# Residue swaps in a nanobody designed against a Methylomonas STAS protein

The target is the sulfate transporter/antisigma-factor antagonist STAS from Methylomonas.

Target sequence: MSFETKIESGILYIKISGRFDFSLHKEFRDASNQFVPDIKKIEVDLSKTDYLDSSALGMLLILRDKAAGNKDAVVIKGATADVKKILQIANFDKLFTVS

Starting nanobody, numbered sequentially along the chain: QVQLVESGGGSVQAGGSLRLSCVASGDTDDGLIFGWFRQAPGKEREGVAALFPALGLAYYADSVKGRFTVSLDNAKNTVYLQMNSLKPEDTALYYCAALRVTFSARRGPAVSRYWGQGTQVTVSA

A model of the two together, with the target as the first chain:
Amino acid sequence: MSFETKIESGILYIKISGRFDFSLHKEFRDASNQFVPDIKKIEVDLSKTDYLDSSALGMLLILRDKAAGNKDAVVIKGATADVKKILQIANFDKLFTVS
Amino acid sequence: QVQLVESGGGSVQAGGSLRLSCVASGDTDDGLIFGWFRQAPGKEREGVAALFPALGLAYYADSVKGRFTVSLDNAKNTVYLQMNSLKPEDTALYYCAALRVTFSARRGPAVSRYWGQGTQVTVSA
Repeated sequence: MSFETKIESGILYIKISGRFDFSLHKEFRDASNQFVPDIKKIEVDLSKTDYLDSSALGMLLILRDKAAGNKDAVVIKGATADVKKILQIANFDKLFTVS
Repeated sequence: QVQLVESGGGSVQAGGSLRLSCVASGDTDDGLIFGWFRQAPGKEREGVAALFPALGLAYYADSVKGRFTVSLDNAKNTVYLQMNSLKPEDTALYYCAALRVTFSARRGPAVSRYWGQGTQVTVSA
């Protein structure tokens, strides 16, 4: 399991290998706090993620909150077909009415 | 399996307060996301509040922000919705919900959703 971050050219890169669950809460919160005004985009690379759960979904919401609802500010990259399916099934919009 | 039982609904005058309770039992853990939903007659069910207990993270619909608060009592496995400054448009059948999502490379995706039976909230002008 690993959690790697870097900032390059105004983009915060996050790469998660192995388990994406509550055990990463502190690292994820610390990474989300690096989203300051001069960071224009967050890219989350899930290409090596082989497990995720409900806590992972909540952590991704933290990033959306930091982006103030900019739909293109947070990009999920490299997700496998199964990971993409779980993100679709757990559509966050069904938990809230978004106006 | 998770069972959800709501209580605390009733009738109240506009400006009043109610606290809804949702007792969760069965296979509960910090991986469950809890939510409150409501459905007024003739309308689609809508999300009111969500709680990610492990993260201490709560979300609210814009229509209830500042008036409603969601919380969890871990000792009682009970989710609360404190509703203040109630308006007639808050009248609805309120549902407690729980969601568990997992994925593993070995077993694929799994989504479990659980609903309570609902508790009526009626707000008179």

All structures and statements about binding here come from computation, not experiment.

1. Histidine in place of the binder's Phe103, with tryptophan in place of Ala110, is predicted to weaken binding, and no reliable bound structure emerges. In CDR3, Phe103 lies against target Asp50, Tyr51, Leu52, Asp82, Val83 and Ile86, while Ala110 only grazes target Ile86. Polar histidine may suit this partly hydrophobic site poorly, or tryptophan may crowd the loop. The starting design is retained.

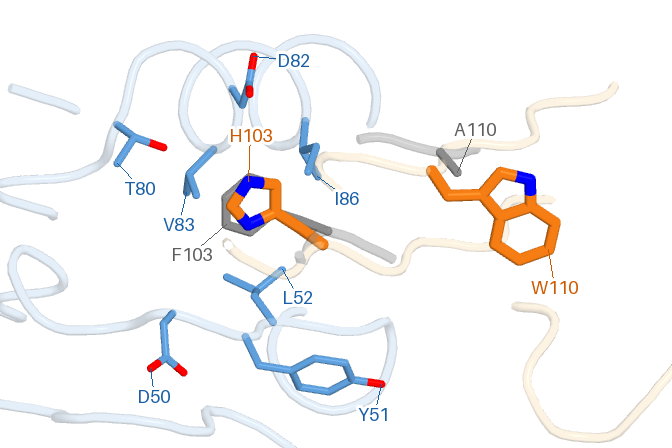
Histidine at binder position 103 and tryptophan at 110 near target Tyr51, Leu52, Val83 and Ile86, with old side chains gray, new ones orange and target residues blue. The close-ups each come from a single predicted structure, whose polar contacts are dashed; a bond that most other predictions lack is treated as absent in the text.

2. Serine in place of Ile33, with tyrosine in place of Pro109, is predicted to strengthen binding. CDR1 position 33 gives up its contact with target Ser54, while Tyr109 in CDR3 meets the same target residues as proline: Asp82, Lys85 and Ile86. Its ring may cover them more fully, although the swaps cannot be credited separately. Elsewhere, binder Phe52 reaches target Leu57, binder Tyr59 reaches target Arg64, and framework Lys65 forms a salt bridge with target Asp65. Both swaps carry forward.

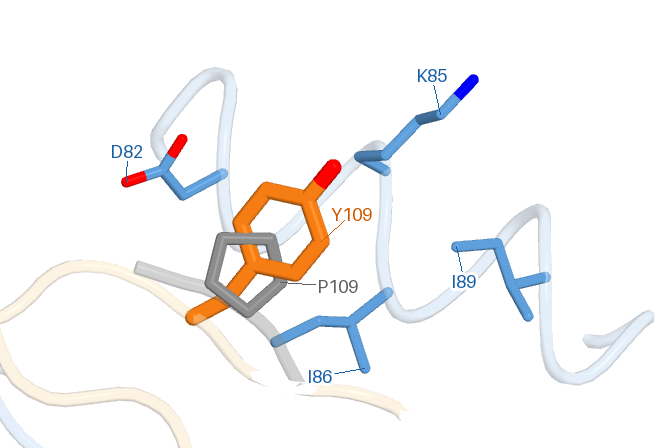
Tyrosine in place of binder Pro109, with target Asp82, Lys85, Ile86 and Ile89.

3. With glutamine in place of Tyr59 and threonine in place of Ser104, predicted binding weakens. In CDR2, Tyr59 rests against target Leu61, Arg64 and Asp65; glutamine keeps Leu61 and hydrogen-bonds to Asp65 but loses Arg64. Thr104 in CDR3 makes firmer contact with target Tyr51 than serine does. The lost aromatic surface may outweigh that gain, and neither swap is kept.

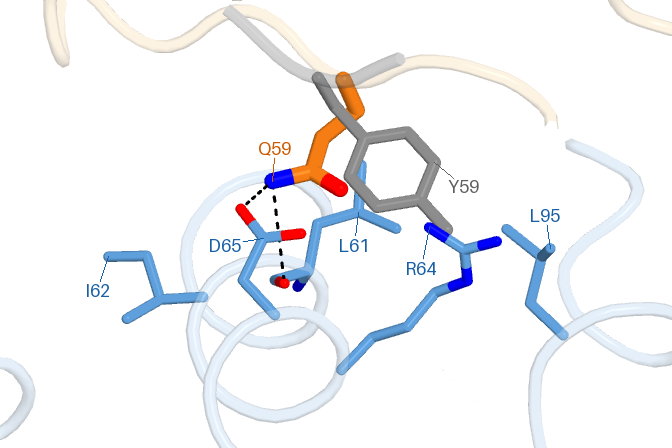
Glutamine in place of binder Tyr59, with target Leu61, Arg64 and Asp65.

4. Valine in place of both Phe52 and Leu57 is predicted to weaken binding greatly, leaving no dependable model of the complex. These CDR2 side chains flank target Gly58, with Phe52 also touching target Leu57 and Leu61, and binder Leu57 touching target Ile62. Glycine leaves room on the helix surface that valines are probably too short to fill. Both swaps are dropped.

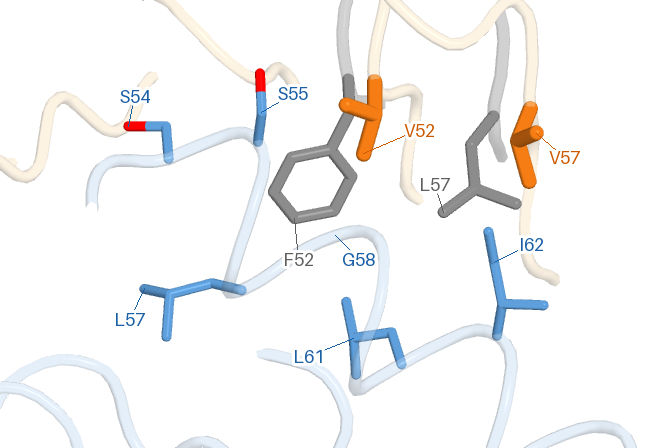
Valines at binder positions 52 and 57, with target Leu57, Gly58, Leu61 and Ile62.

5. Histidine in place of the binder's Leu57, with aspartate in place of Thr102, causes a large predicted loss of binding. The new contacts are unknown because the bound arrangement is uncertain. Histidine brings polarity to the leucine's site by target Gly58 and Ile62, and aspartate puts a negative CDR3 charge by target Tyr51, near Asp53. Either could be costly, and the best design so far stands.

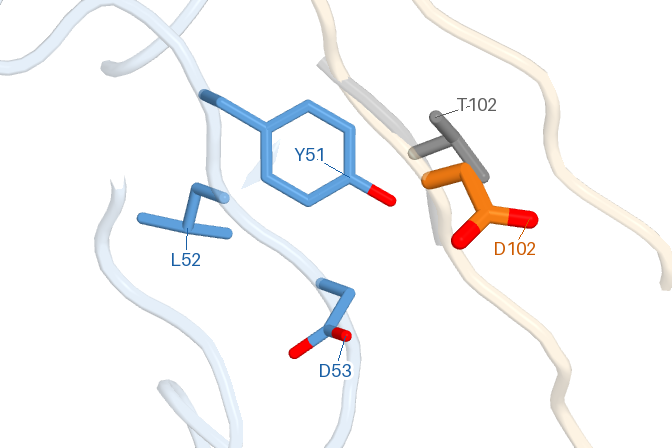
Aspartate in place of binder Thr102, with target Tyr51, Leu52 and Asp53.

6. Glycine in place of Tyr109 is predicted to weaken binding. Contact with target Lys85 disappears, and Asp82 and Ile86 are only brushed. This lone swap shows that the tyrosine contributes in the model, probably by covering the helix, although glycine may also loosen the loop. Tyr109 stays.

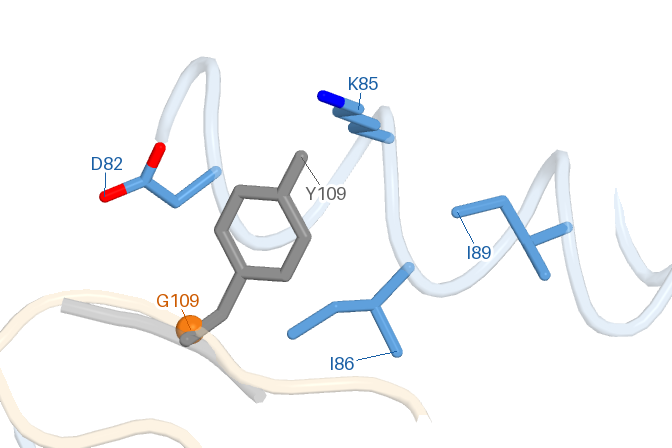
Glycine in place of binder Tyr109, with target Asp82, Lys85 and Ile86.

7. Asparagine in place of Gly31, with isoleucine in place of Thr102, strengthens predicted binding. Gly31 in CDR1 can hydrogen-bond to target Ser54 only through its backbone. Asn31 keeps that bond, and its amide engages both the backbone and side chain of Ser54. Ile102 meets target Tyr51 as threonine does, but with more nonpolar surface. Either may help, and this becomes the best design so far.

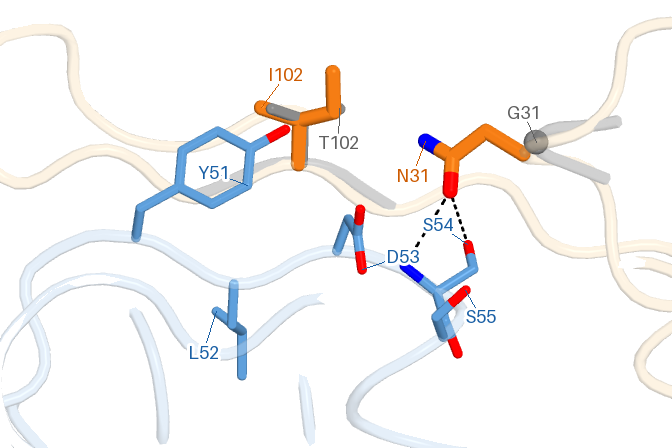
Asparagine at binder position 31 and isoleucine at 102, with target Tyr51, Asp53 and Ser54.

8. Isoleucine in place of Leu55, with tyrosine in place of Leu57, is predicted to strengthen binding. In CDR2, Ile55 retains target Phe22, His25, Gly58 and Met59 but loses Ser55. Tyr57 trades target Gly58 for Leu61, keeps Ile62, and hydrogen-bonds to the Leu61 backbone and to Asp65. These additions plausibly offset losses elsewhere, including a salt bridge from framework Glu44 to target Lys94. Both swaps are adopted, their separate effects unknown.

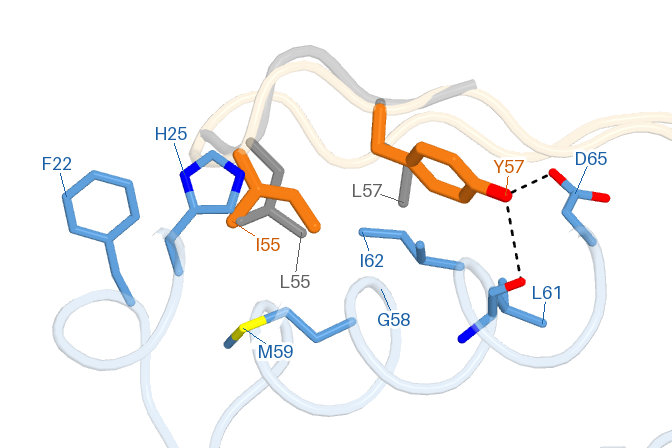
Isoleucine at binder position 55 and tyrosine at 57, with target Phe22, His25, Leu61, Ile62 and Asp65.

9. Predicted binding weakens with glycine in place of Asn31 and phenylalanine in place of Ile55. The reversion removes the amide's bonds to target Ser54 and a contact with Asp53. Phe55 keeps target Phe22, Gly58 and Met59 but exchanges His25 for Ser55. The missing hydrogen bonds are a likely cost, though the ring may also fit less well. Asn31 and Ile55 remain.

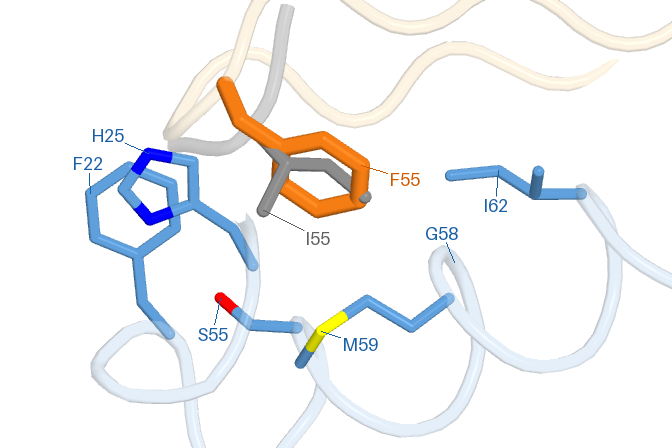
Phenylalanine in place of binder Ile55, with target Phe22, His25, Ser55 and Met59.

10. Glycine in place of Ala58 leaves predicted binding about the same. Either CDR2 residue only skims target Asp65, so the methyl group appears to offer little. A hydrogen bond from binder Asn31 to target Ser54 drops out without clear penalty. The swap is not kept.

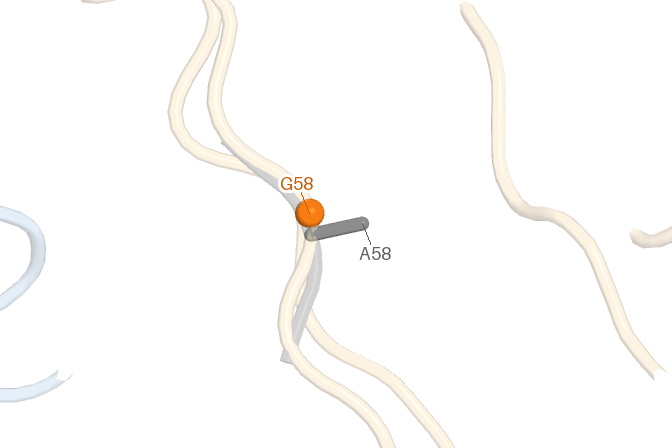
Glycine in place of binder Ala58, with no target residue near enough to be drawn.

11. Valine in place of Ala105 makes essentially no difference to predicted binding. Both CDR3 residues touch target Asp50 and form a backbone-to-backbone hydrogen bond with it. That bond needs no particular side chain, and the extra carbons find no new partner. Ala105 stays.

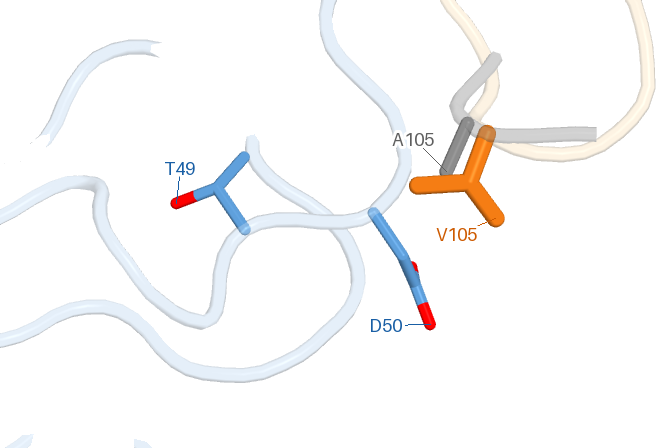
Valine in place of binder Ala105, with target Thr49 and Asp50.

12. Serine in place of Val101, with methionine in place of Ile102, is predicted to weaken binding. Ser101 in CDR3 retains the backbone bonds to target Ser54 and adds a side-chain bond, but loses valine's contacts with target Leu57 and Ile86. Met102 still meets target Tyr51, while binder Asn31 loses its side-chain bonds to Ser54. The new hydroxyl probably cannot compensate for these losses, and both swaps are discarded.

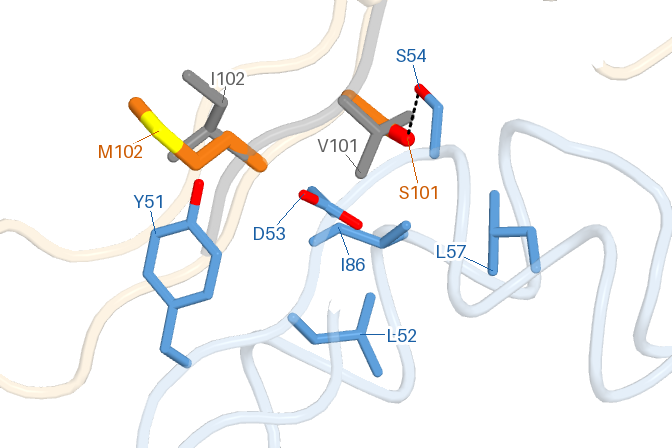
Serine at binder position 101 and methionine at 102, with target Tyr51, Ser54, Leu57 and Ile86.

13. Asparagine in place of Ala54, with aspartate in place of Tyr109, weakens predicted binding. In CDR2, Ala54 only grazes target Phe22 and Ser55, whereas Asn54 hydrogen-bonds to Ser55. Asp109 keeps target Ile86 but loses Asp82 and Lys85, and its charge may repel Asp82. Binder Asn31 again loses its side-chain bonds. The result is consistent with design 6, where removing the tyrosine is costly, and neither swap carries forward.

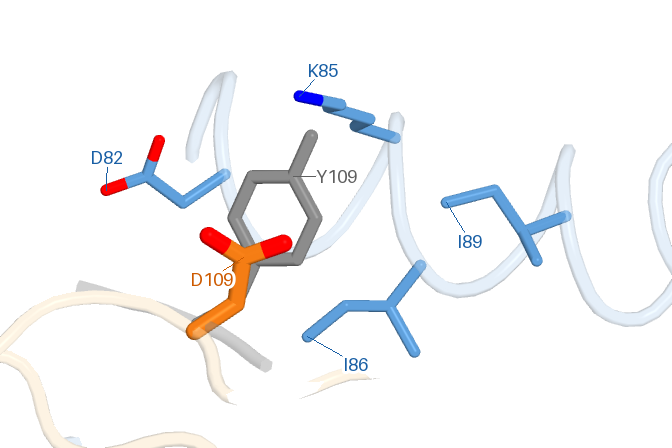
Aspartate in place of binder Tyr109, with target Asp82, Lys85 and Ile86.

14. Arginine in place of Ser104 is predicted to strengthen binding. Serine only brushes target Asp50 and Tyr51, while arginine lies against Tyr51. Its long, positively charged side chain may suit an aromatic ring with acidic neighbours, although no salt bridge appears. Binder Val111 also replaces Phe103 in contact with target Ile86. This is now the best design so far.

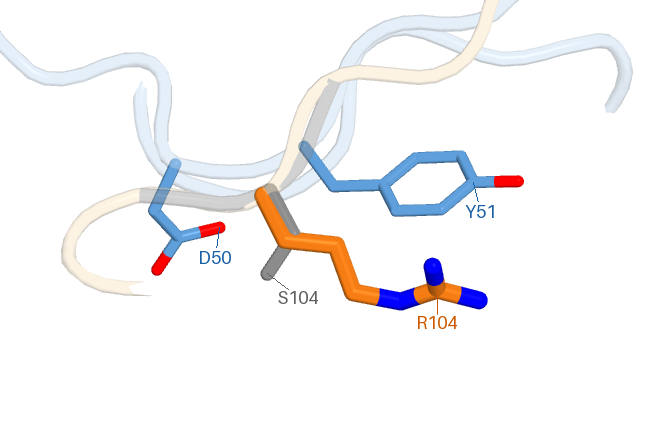
Arginine in place of binder Ser104, with target Asp50 and Tyr51.

15. With leucine in place of Phe103 and asparagine in place of Arg104, binding is predicted to weaken. Leu103 preserves the backbone bond to target Leu52, touches Leu52 and Asp82, and gains Ile86, but loses Asp50, Tyr51 and Val83. Asn104 scarcely reaches target Asp50 or Tyr51. Both smaller side chains thus give up Tyr51, which may explain the decline, and both are rejected.

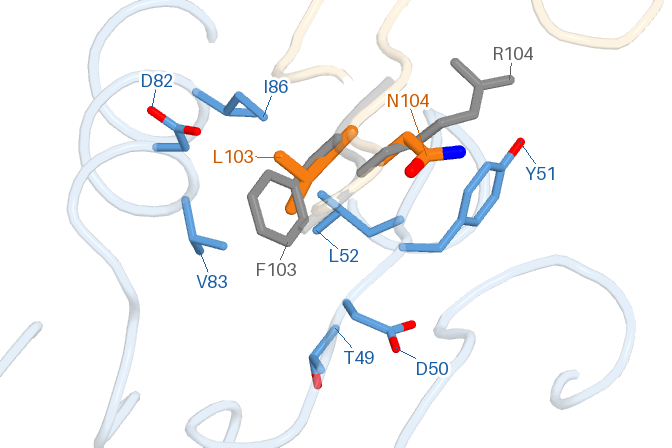
Leucine at binder position 103 and asparagine at 104, with target Asp50, Tyr51, Leu52 and Val83.

16. Tyrosine in place of Ala54, with tryptophan in place of Tyr57, is predicted to weaken binding. Tyr54 gains firmer contact with target Phe22. Trp57 lies against target Leu61, Ile62 and Asp65 but lacks tyrosine's hydrogen bonds, and binder Asn31 loses its side-chain bonds to target Ser54. Added bulk apparently does not replace these polar contacts, so neither swap is kept.

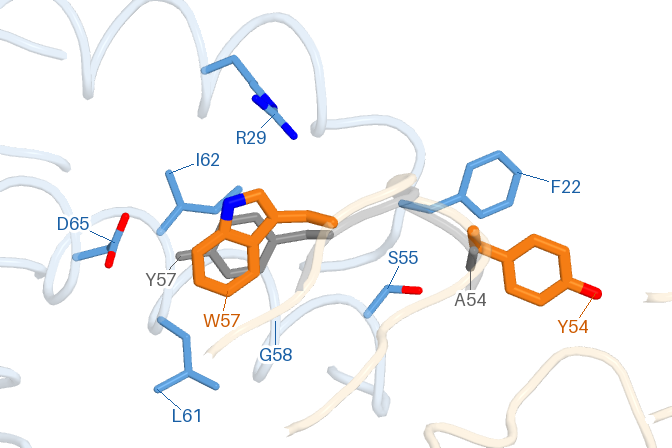
Tyrosine at binder position 54 and tryptophan at 57, with target Phe22, Leu61, Ile62 and Asp65.

Design 14 is the best overall, with a confidently modelled interface and much stronger predicted binding than the start. It carries Asn31, Ser33, Ile55, Tyr57, Ile102, Arg104 and Tyr109.

Final sequence: QVQLVESGGGSVQAGGSLRLSCVASGDTDDNLSFGWFRQAPGKEREGVAALFPAIGYAYYADSVKGRFTVSLDNAKNTVYLQMNSLKPEDTALYYCAALRVIFRARRGYAVSRYWGQGTQVTVSA

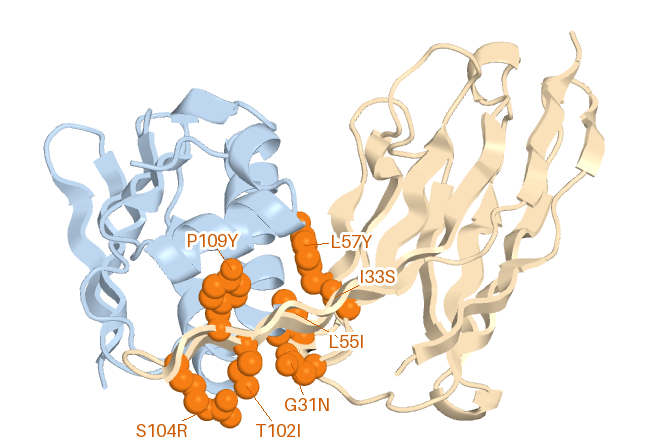
The final complex, with the target pale blue, the binder pale orange and side chains that differ from the start as orange spheres.

The predictions favor a CDR3 whose backbone, at positions 101, 103 and 105, hydrogen-bonds to target Ser54, Leu52 and Asp50. Its preferred side chains are a nonpolar Val101 against target Leu57 and Ile86, an aromatic Phe103 by target Leu52 and Val83, a long Arg104 against target Tyr51, and Tyr109 across target Asp82, Lys85 and Ile86. In CDR1, they favor an amide at 31 facing target Ser54. In CDR2, they favor Phe52 and an aliphatic residue at 55 around target Gly58, with tyrosines at 57 and 59 combining contact with target Leu61 and polar groups near Asp65.

Only binder positions 104 and 109 show a clear effect from a lone swap, so the other preferences are inferred from pairs; the swaps at 58 and 105 matter little. The predictions argue against shrinking the binder's aromatic contacts, placing aspartate at 102 or 109, and trading nonpolar contact at 101 or tyrosine's hydrogen bonds at 57 for other interactions.